# Swapping residues in a minibinder for RsmD

The target was the bacterial 16S rRNA (guanine(966)-N(2))-methyltransferase RsmD.

Target sequence: MRVVAGKFGSRRLAGPRGHGLRPTSDRLRETLFDILQTEVAGSFFVDVYAGTGAVGIEALSRGARRVVFLENHRQALALIRANLGALDISEAAEVLPLDAVRGIALLGARGVTADFIFLDPPYDDRAEYGRAFEALDASPLVSPLTRVIMERSSKLVLPERSGRLFRRRIKEQGDAALDFYAVDAAAPAA

Starting binder: DDDDDEDEAHLRRMKELVERVRRGELSFDELMEEFEKMVSSMSDKVLSKVRKMMRQLREELRAAR

Predicted structure:
Amino acid sequence: MRVVAGKFGSRRLAGPRGHGLRPTSDRLRETLFDILQTEVAGSFFVDVYAGTGAVGIEALSRGARRVVFLENHRQALALIRANLGALDISEAAEVLPLDAVRGIALLGARGVTADFIFLDPPYDDRAEYGRAFEALDASPLVSPLTRVIMERSSKLVLPERSGRLFRRRIKEQGDAALDFYAVDAAAPAA
Amino acid sequence: DDDDDEDEAHLRRMKELVERVRRGELSFDELMEEFEKMVSSMSDKVLSKVRKMMRQLREELRAAR
Repeated sequence: MRVVAGKFGSRRLAGPRGHGLRPTSDRLRETLFDILQTEVAGSFFVDVYAGTGAVGIEALSRGARRVVFLENHRQALALIRANLGALDISEAAEVLPLDAVRGIALLGARGVTADFIFLDPPYDDRAEYGRAFEALDASPLVSPLTRVIMERSSKLVLPERSGRLFRRRIKEQGDAALDFYAVDAAAPAA
Repeated sequence: DDDDDEDEAHLRRMKELVERVRRGELSFDELMEEFEKMVSSMSDKVLSKVRKMMRQLREELRAAR
């Protein structure tokens, strides 16, 4: 697996040994950042369920000012830290060993707002998607400037609205999809 | 055609509000409130431009402290 473009383009990333973890594909990651384009530069990006950290590292490579990685699985945390170390990334990255709900709440309590939040819950854990949406809706981490991106199996249907979050776009690619949400106060009551 | 005119109007409106904040005539929070009201009627193209402008303004205000 490789960084696709930017400062670290073509650099190799350490992946899981064996087949137990599902990393976001290089192709899907490329598609995500082609959609986000120059908005990533200078941004604050949060990588939730970060896994190997490939998405958050891609954001850094494309000029994000700061990335926070939320991940609570020990092996995934080790991969994130190894990948950041191999790239000499220190001051722009923060790794929080927290589940999504606690991590989103902690960041909100710091009084910061994210420009991007990317989430990739386990595909077969519908309840975890629900918990993530509830945490996002409740947290001041999410502002009208925030773009929320949910990666999902193409077979899973996510709500058009969850609280103040309204889905603006779906990008399907193979067996995966990216659902883009924004805060929308003018949206009709559902 | 009508969508292009609406996009132009939203972009012009947001540029005016950003300048009012730069001049100290409007707070960033007030700008955010106005933006939130318009998100649903903006195209993705205009949203991208507006988000970039507002994020840049936020950085300017933070750096001025």

Every structure and outcome here was computed, and none was measured.

## Step 1: S40->K/R51->E/R58->L

With S40->K/R51->E/R58->L, predicted binding was weaker than for the starting design, which stayed in place. In the binder's third helix, R51 had rested against the target's L145 and R147, while R58 formed a salt bridge with its D115. The variant docked differently, with E51 against target A105 and K40 against target L98. Losing the arginines may have loosened the original grip.

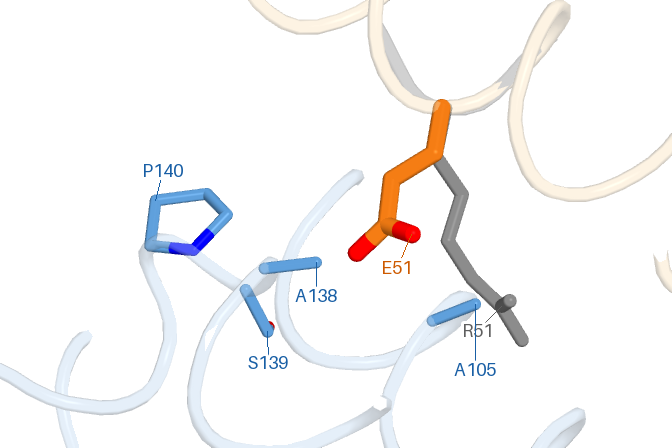
R51->E near target A105 and P140, with the old binder laid onto the new pose (old side chain gray, new orange, target blue). These views use one predicted model apiece and draw its polar contacts as dashes; the text follows the consensus of the predictions, so the two can differ.

## Step 2: M42->A/D44->K/R55->F

M42->A/D44->K/R55->F made the modelled interaction far weaker and was dropped. Binder M42, in a loop, had hydrogen-bonded through its backbone to target R168, which also paired with binder D44. Binder R55 had bridged the target's acidic E39 and D115. No reliable pose emerged, plausibly because lysine would repel R168 and phenylalanine cannot form salt bridges.

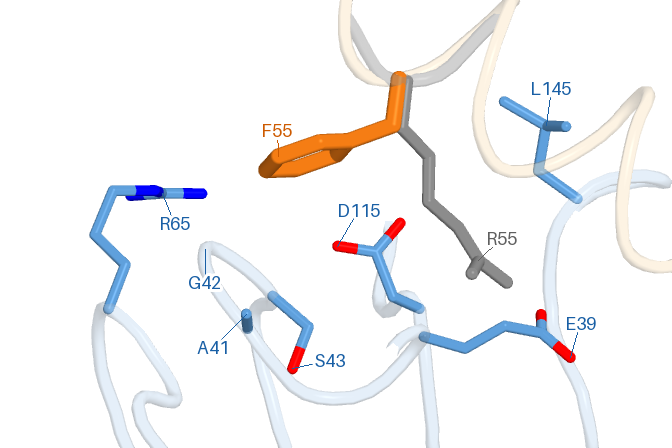
R55->F laid onto the earlier pose, near target E39, D115 and L145.

## Step 3: V18->I/M32->L/E59->D

V18->I/M32->L/E59->D was superior by the score and became the best design so far. In the binder's second helix, L32 kept methionine's hydrophobic contact with target P144 and L145. Binder F28 now reached L145 too, while R51 left it. Binder position 18 had no lasting target contact either way, and D59 gave up a salt bridge to target R65. A snugger hydrophobic fit might explain the gain, but no swap was tested alone.

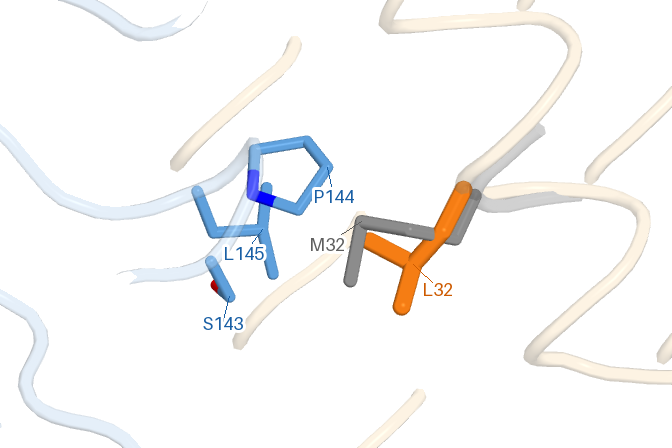
M32->L beside target S143, P144 and L145.

## Step 4: K37->I/D44->Q/L47->E

The K37->I/D44->Q/L47->E variant was less likely to bind, by the model, so the step 3 design stood. Binder Q44 traded the salt bridge with target R168 for a hydrogen bond to neighboring R169. Binder E47, replacing a leucine that lay against R168, formed salt bridges with target R147 and R168, and I37 stayed clear of the target. The new contacts looked attractive and do not readily explain the decline.

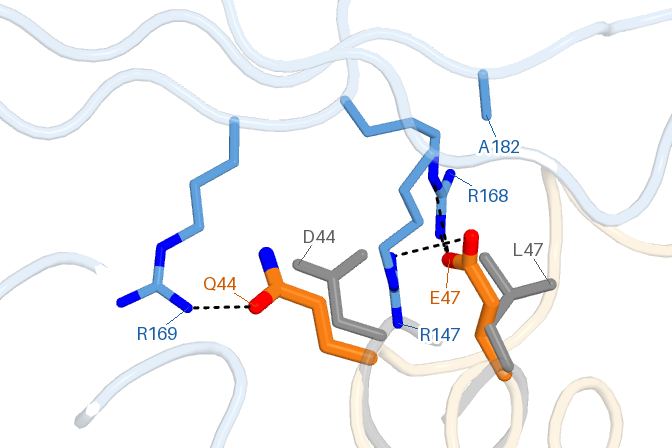
D44->Q/L47->E near target R147, R168 and R169.

## Step 5: E36->N/S48->G/R55->H

E36->N/S48->G/R55->H was expected to hurt greatly and was discarded. Binder E36 had leaned on target P144, V183 and A185, and binder S48 had hydrogen-bonded to target E39. The model could not place the variant with confidence. Glycine lacks serine's hydroxyl, and histidine, short and mostly neutral, was probably a poor substitute for the salt-bridging R55.

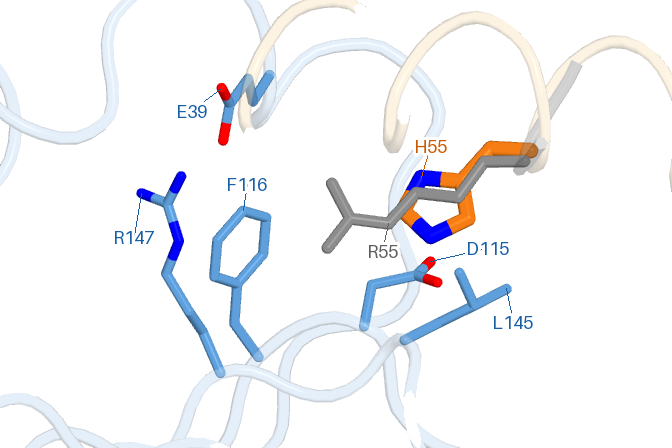
R55->H with target E39, D115 and L145.

## Step 6: F35->V/L47->D/R51->Y

Predicted binding was much weaker after F35->V/L47->D/R51->Y, and the swaps were not kept. Binder F35 had covered target P144 and L145, while binder L47 and R51 lay against target R168 and R147, respectively. The new pose was too uncertain to read, but shrinking F35 and putting a charge at 47 may have removed useful nonpolar surface.

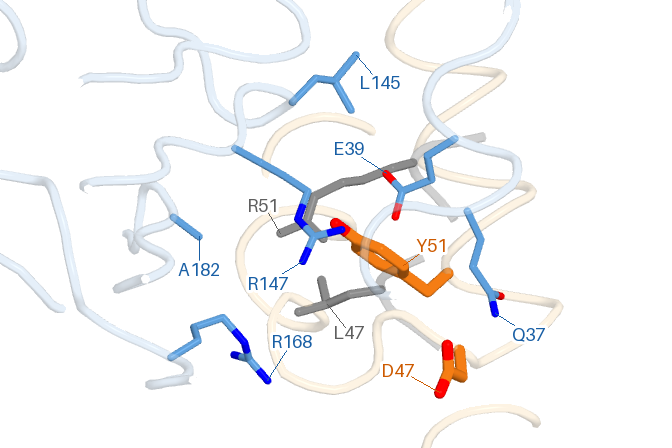
R51->Y/L47->D laid onto the earlier pose, near target L145, R147 and R168.

## Step 7: K52->T/R55->Y/R58->D

K52->T/R55->Y/R58->D scored as far inferior to the best design so far and was set aside. All three positions lay in the binder's third helix, where K52 had hydrogen-bonded to target T38, and R55 and R58 had paired with target D115. No dependable complex was predicted. Stripping these positive charges and adding an aspartate likely suited this acidic patch badly.

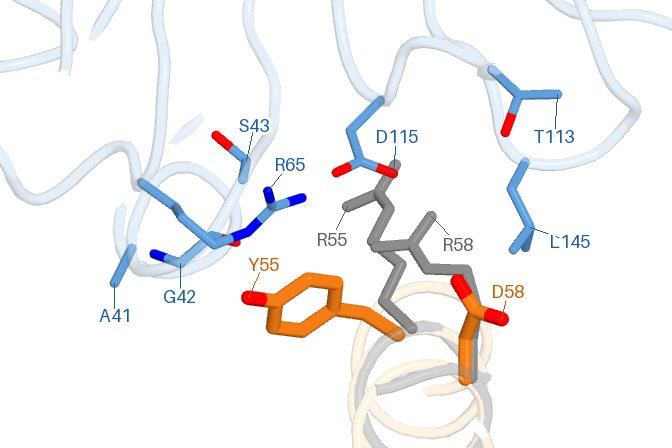
R55->Y/R58->D laid onto the earlier pose, near target R65, D115 and L145.

## Step 8: E36->M/L47->N/R55->A

The model rated E36->M/L47->N/R55->A much less likely to bind, leaving the step 3 design ahead. Its placement was uncertain. Binder M36 could in principle suit the nonpolar target residues P144 and V183. However, N47 offered less hydrophobic surface to target R168, and A55 could reach neither of the target acids that arginine had bridged.

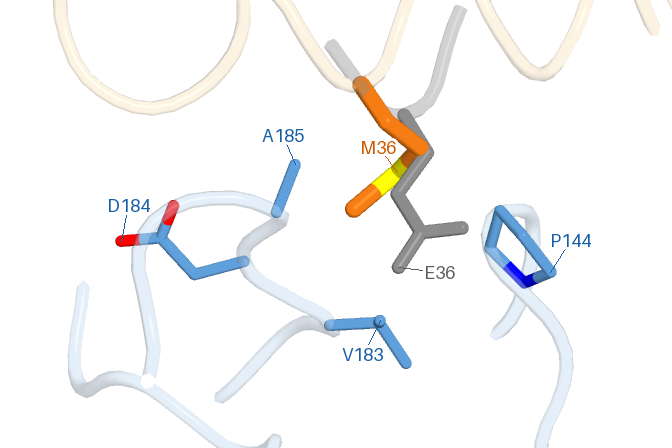
E36->M near target P144, V183 and A185.

## Step 9: F35->A/S40->Q/K52->Q

The modelled interaction got weaker with F35->A/S40->Q/K52->Q, which was not carried forward. Binder Q40 gained hydrogen bonds to target R161 and D184. But binder A35 touched target P144 without reaching L145, and Q52 lost lysine's contacts with target T38 and E39. The unchanged binder R55 also let go of E39 and the L145 backbone, so the gains may have come at the expense of more central contacts.

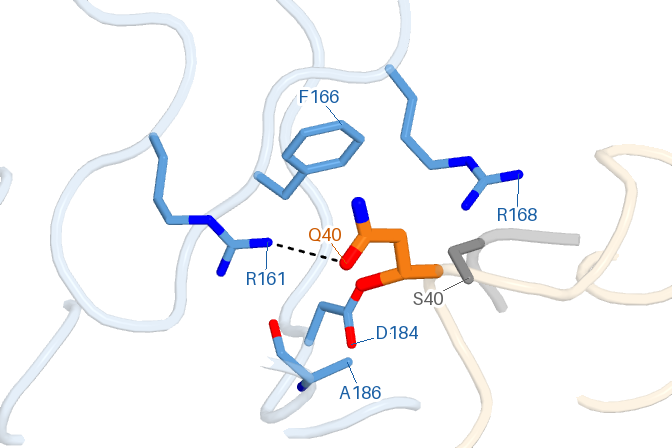
S40->Q near target R161, F166 and D184.

## Step 10: K52->E/M54->L/R55->K

K52->E/M54->L/R55->K sharply weakened predicted binding and was rejected. Binder L54 still touched target L145, but E52 lost contact with target T38 and E39, perhaps through charge repulsion. Binder K55 kept the salt bridge to E39 while losing the one to target D115 and the hydrogen bond to the L145 backbone. Lysine's single amino group apparently could not serve as many partners as arginine's broad guanidinium.

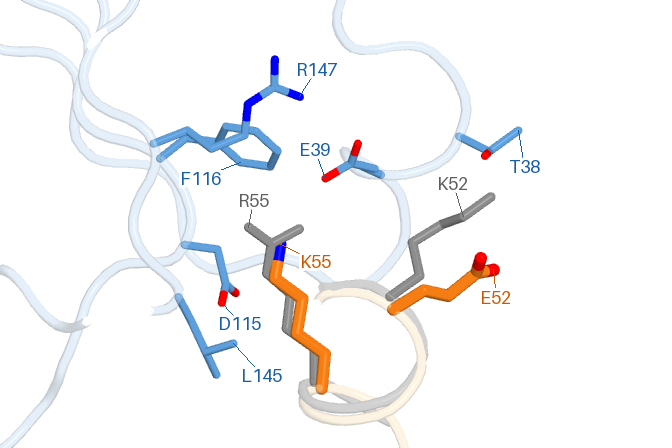
R55->K/K52->E near target T38, E39, D115 and L145.

## Step 11: D44->E/S48->E/K52->E

By the score, D44->E/S48->E/K52->E was far inferior, so the best design so far was unchanged. The binder moved, and its E44 paired with target R131, whereas D44 had paired with R168. Binder E48 and E52 found no stable partners. Both positions had previously contacted target E39, so repulsion between acids could have driven the move.

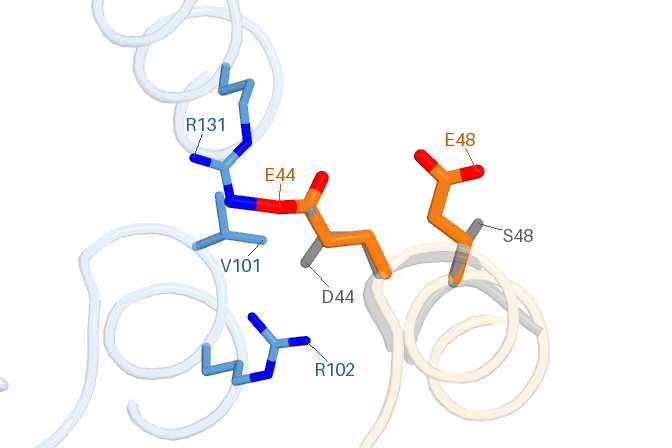
D44->E/S48->E near target V101, R102 and R131, with the old binder laid onto the new pose.

## Step 12: V39->L/R51->W/R55->K

V39->L/R51->W/R55->K was expected to hurt binding badly and was abandoned. The model settled on no trustworthy arrangement. Binder V39 had bonded to target R168 through its backbone, which leucine could also do. Likelier culprits were the bulky W51 beside target R147 and the loss of binder R55's polar network, though the effects could not be separated.

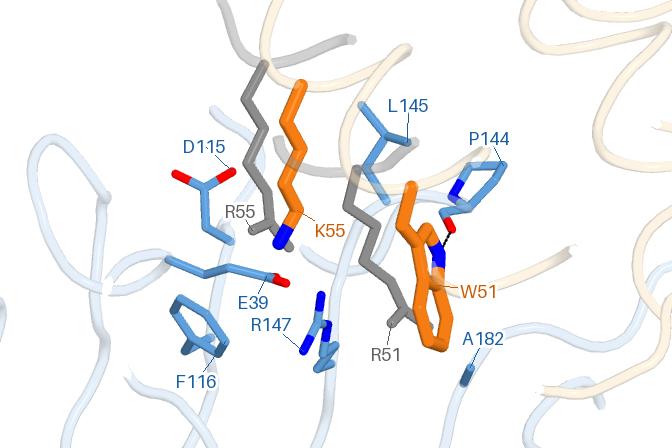
R55->K/R51->W near target E39, D115, L145 and R147.

## Step 13: F28->Y/S40->P/K52->E

F28->Y/S40->P/K52->E left the binder far less likely to bind, by the model, and was not retained. In a different pose, binder Y28 hydrogen-bonded to the backbone of target A109, whereas F28 had touched L145. Binder P40 met target L98, and E52 again had no steady partner. Proline may have distorted the second helix, while glutamate probably disfavored the original site near target E39.

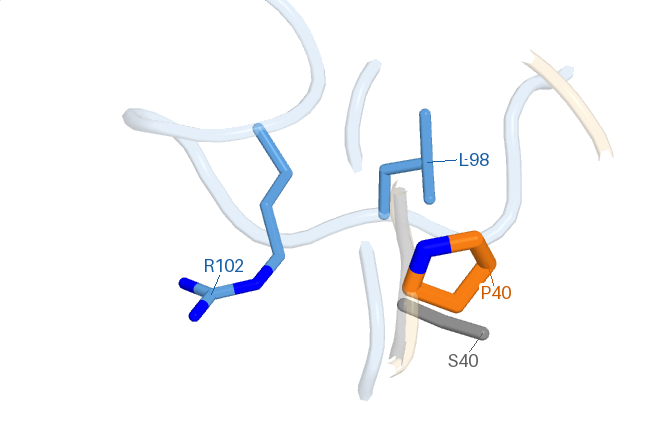
S40->P near target L98 and R102, with the old binder laid onto the new pose.

## Step 14: R51->I/K52->F/R58->P

With R51->I/K52->F/R58->P, the modelled interaction weakened, and the step 3 design held. The pose shifted, taking binder position 51 from target R147 to A105, while F52 and P58 made no lasting contacts. Proline removed the binder's salt bridge from position 58 to target D115 and may also have disrupted the third helix.

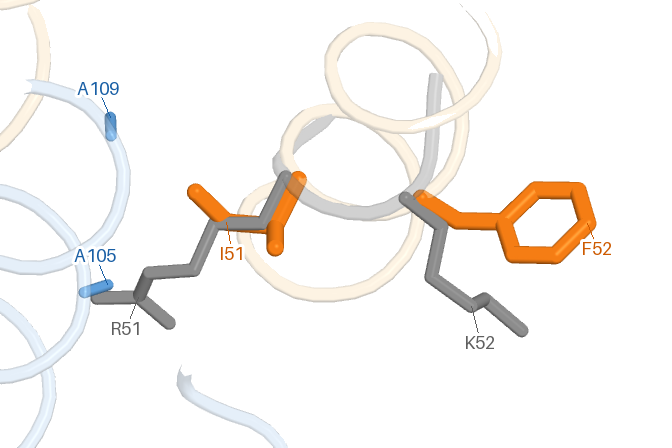
R51->I/K52->F near target A105 and A109, with the old binder laid onto the new pose.

## Step 15: M14->I/E36->L/K52->M

With M14->I/E36->L/K52->M, predicted binding was stronger, and all three swaps were kept. Binder L36 nestled against target P144, V183 and D184, a partly nonpolar spot that plausibly suited leucine better than glutamate. Binder M52 lost the hydrogen bond to target T38 but still lay along E39, suggesting that a positive charge was dispensable there. Binder position 14 remained out of contact, and F28 slipped off target L145. The gain could not be assigned to any one swap.

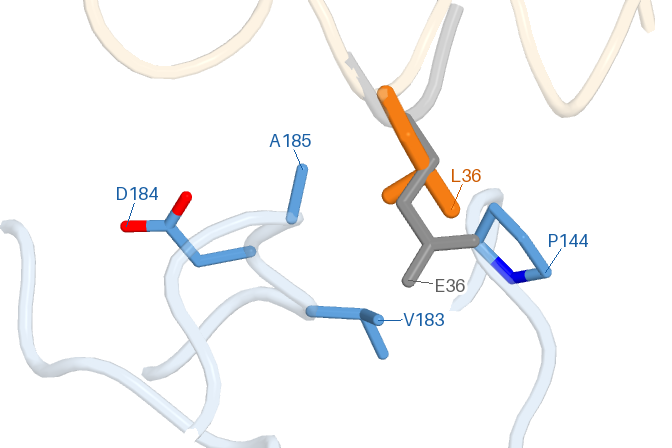
E36->L near target P144, V183, D184 and A185.

## What RsmD wants from a binder

The best design overall combined the swaps of steps 3 and 15. It was superior to the start by the score and had a confidently predicted interface.

Final binder: DDDDDEDEAHLRRIKELIERVRRGELSFDELLEEFLKMVSSMSDKVLSKVRMMMRQLRDELRAAR

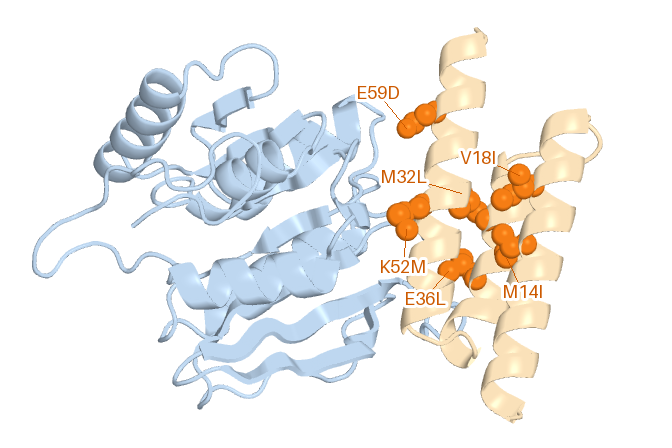
The whole final complex, with the target pale blue, the binder pale orange and side chains that differ from the start as orange spheres.

The predictions favored hydrophobic cover for the target's P144, L145 and V183, supplied by binder L32, F35, L36 and M54. Variants that shrank F35 fared worse.

They also favored arginine at binder position 55, bridging target E39 and D115 and hydrogen-bonding to the L145 backbone. Every variant that replaced it, even with lysine, scored far worse. Binder R58 added a salt bridge to D115. Beside target E39, the model preferred a small hydrogen-bonding serine at binder position 48 and a long, flexible methionine or lysine at 52.

Target R168 was best served by binder D44's negative charge, L47's nonpolar side chain and the backbone at 39 and 42. Binder R51 also seemed worth keeping, despite sharing a positive charge with nearby target R147.

The predictions argued against acids at binder positions 48, 52 and 58, polar residues at 47, and prolines in the contacting helices. Because swaps always came in threes, these preferences remain inferences.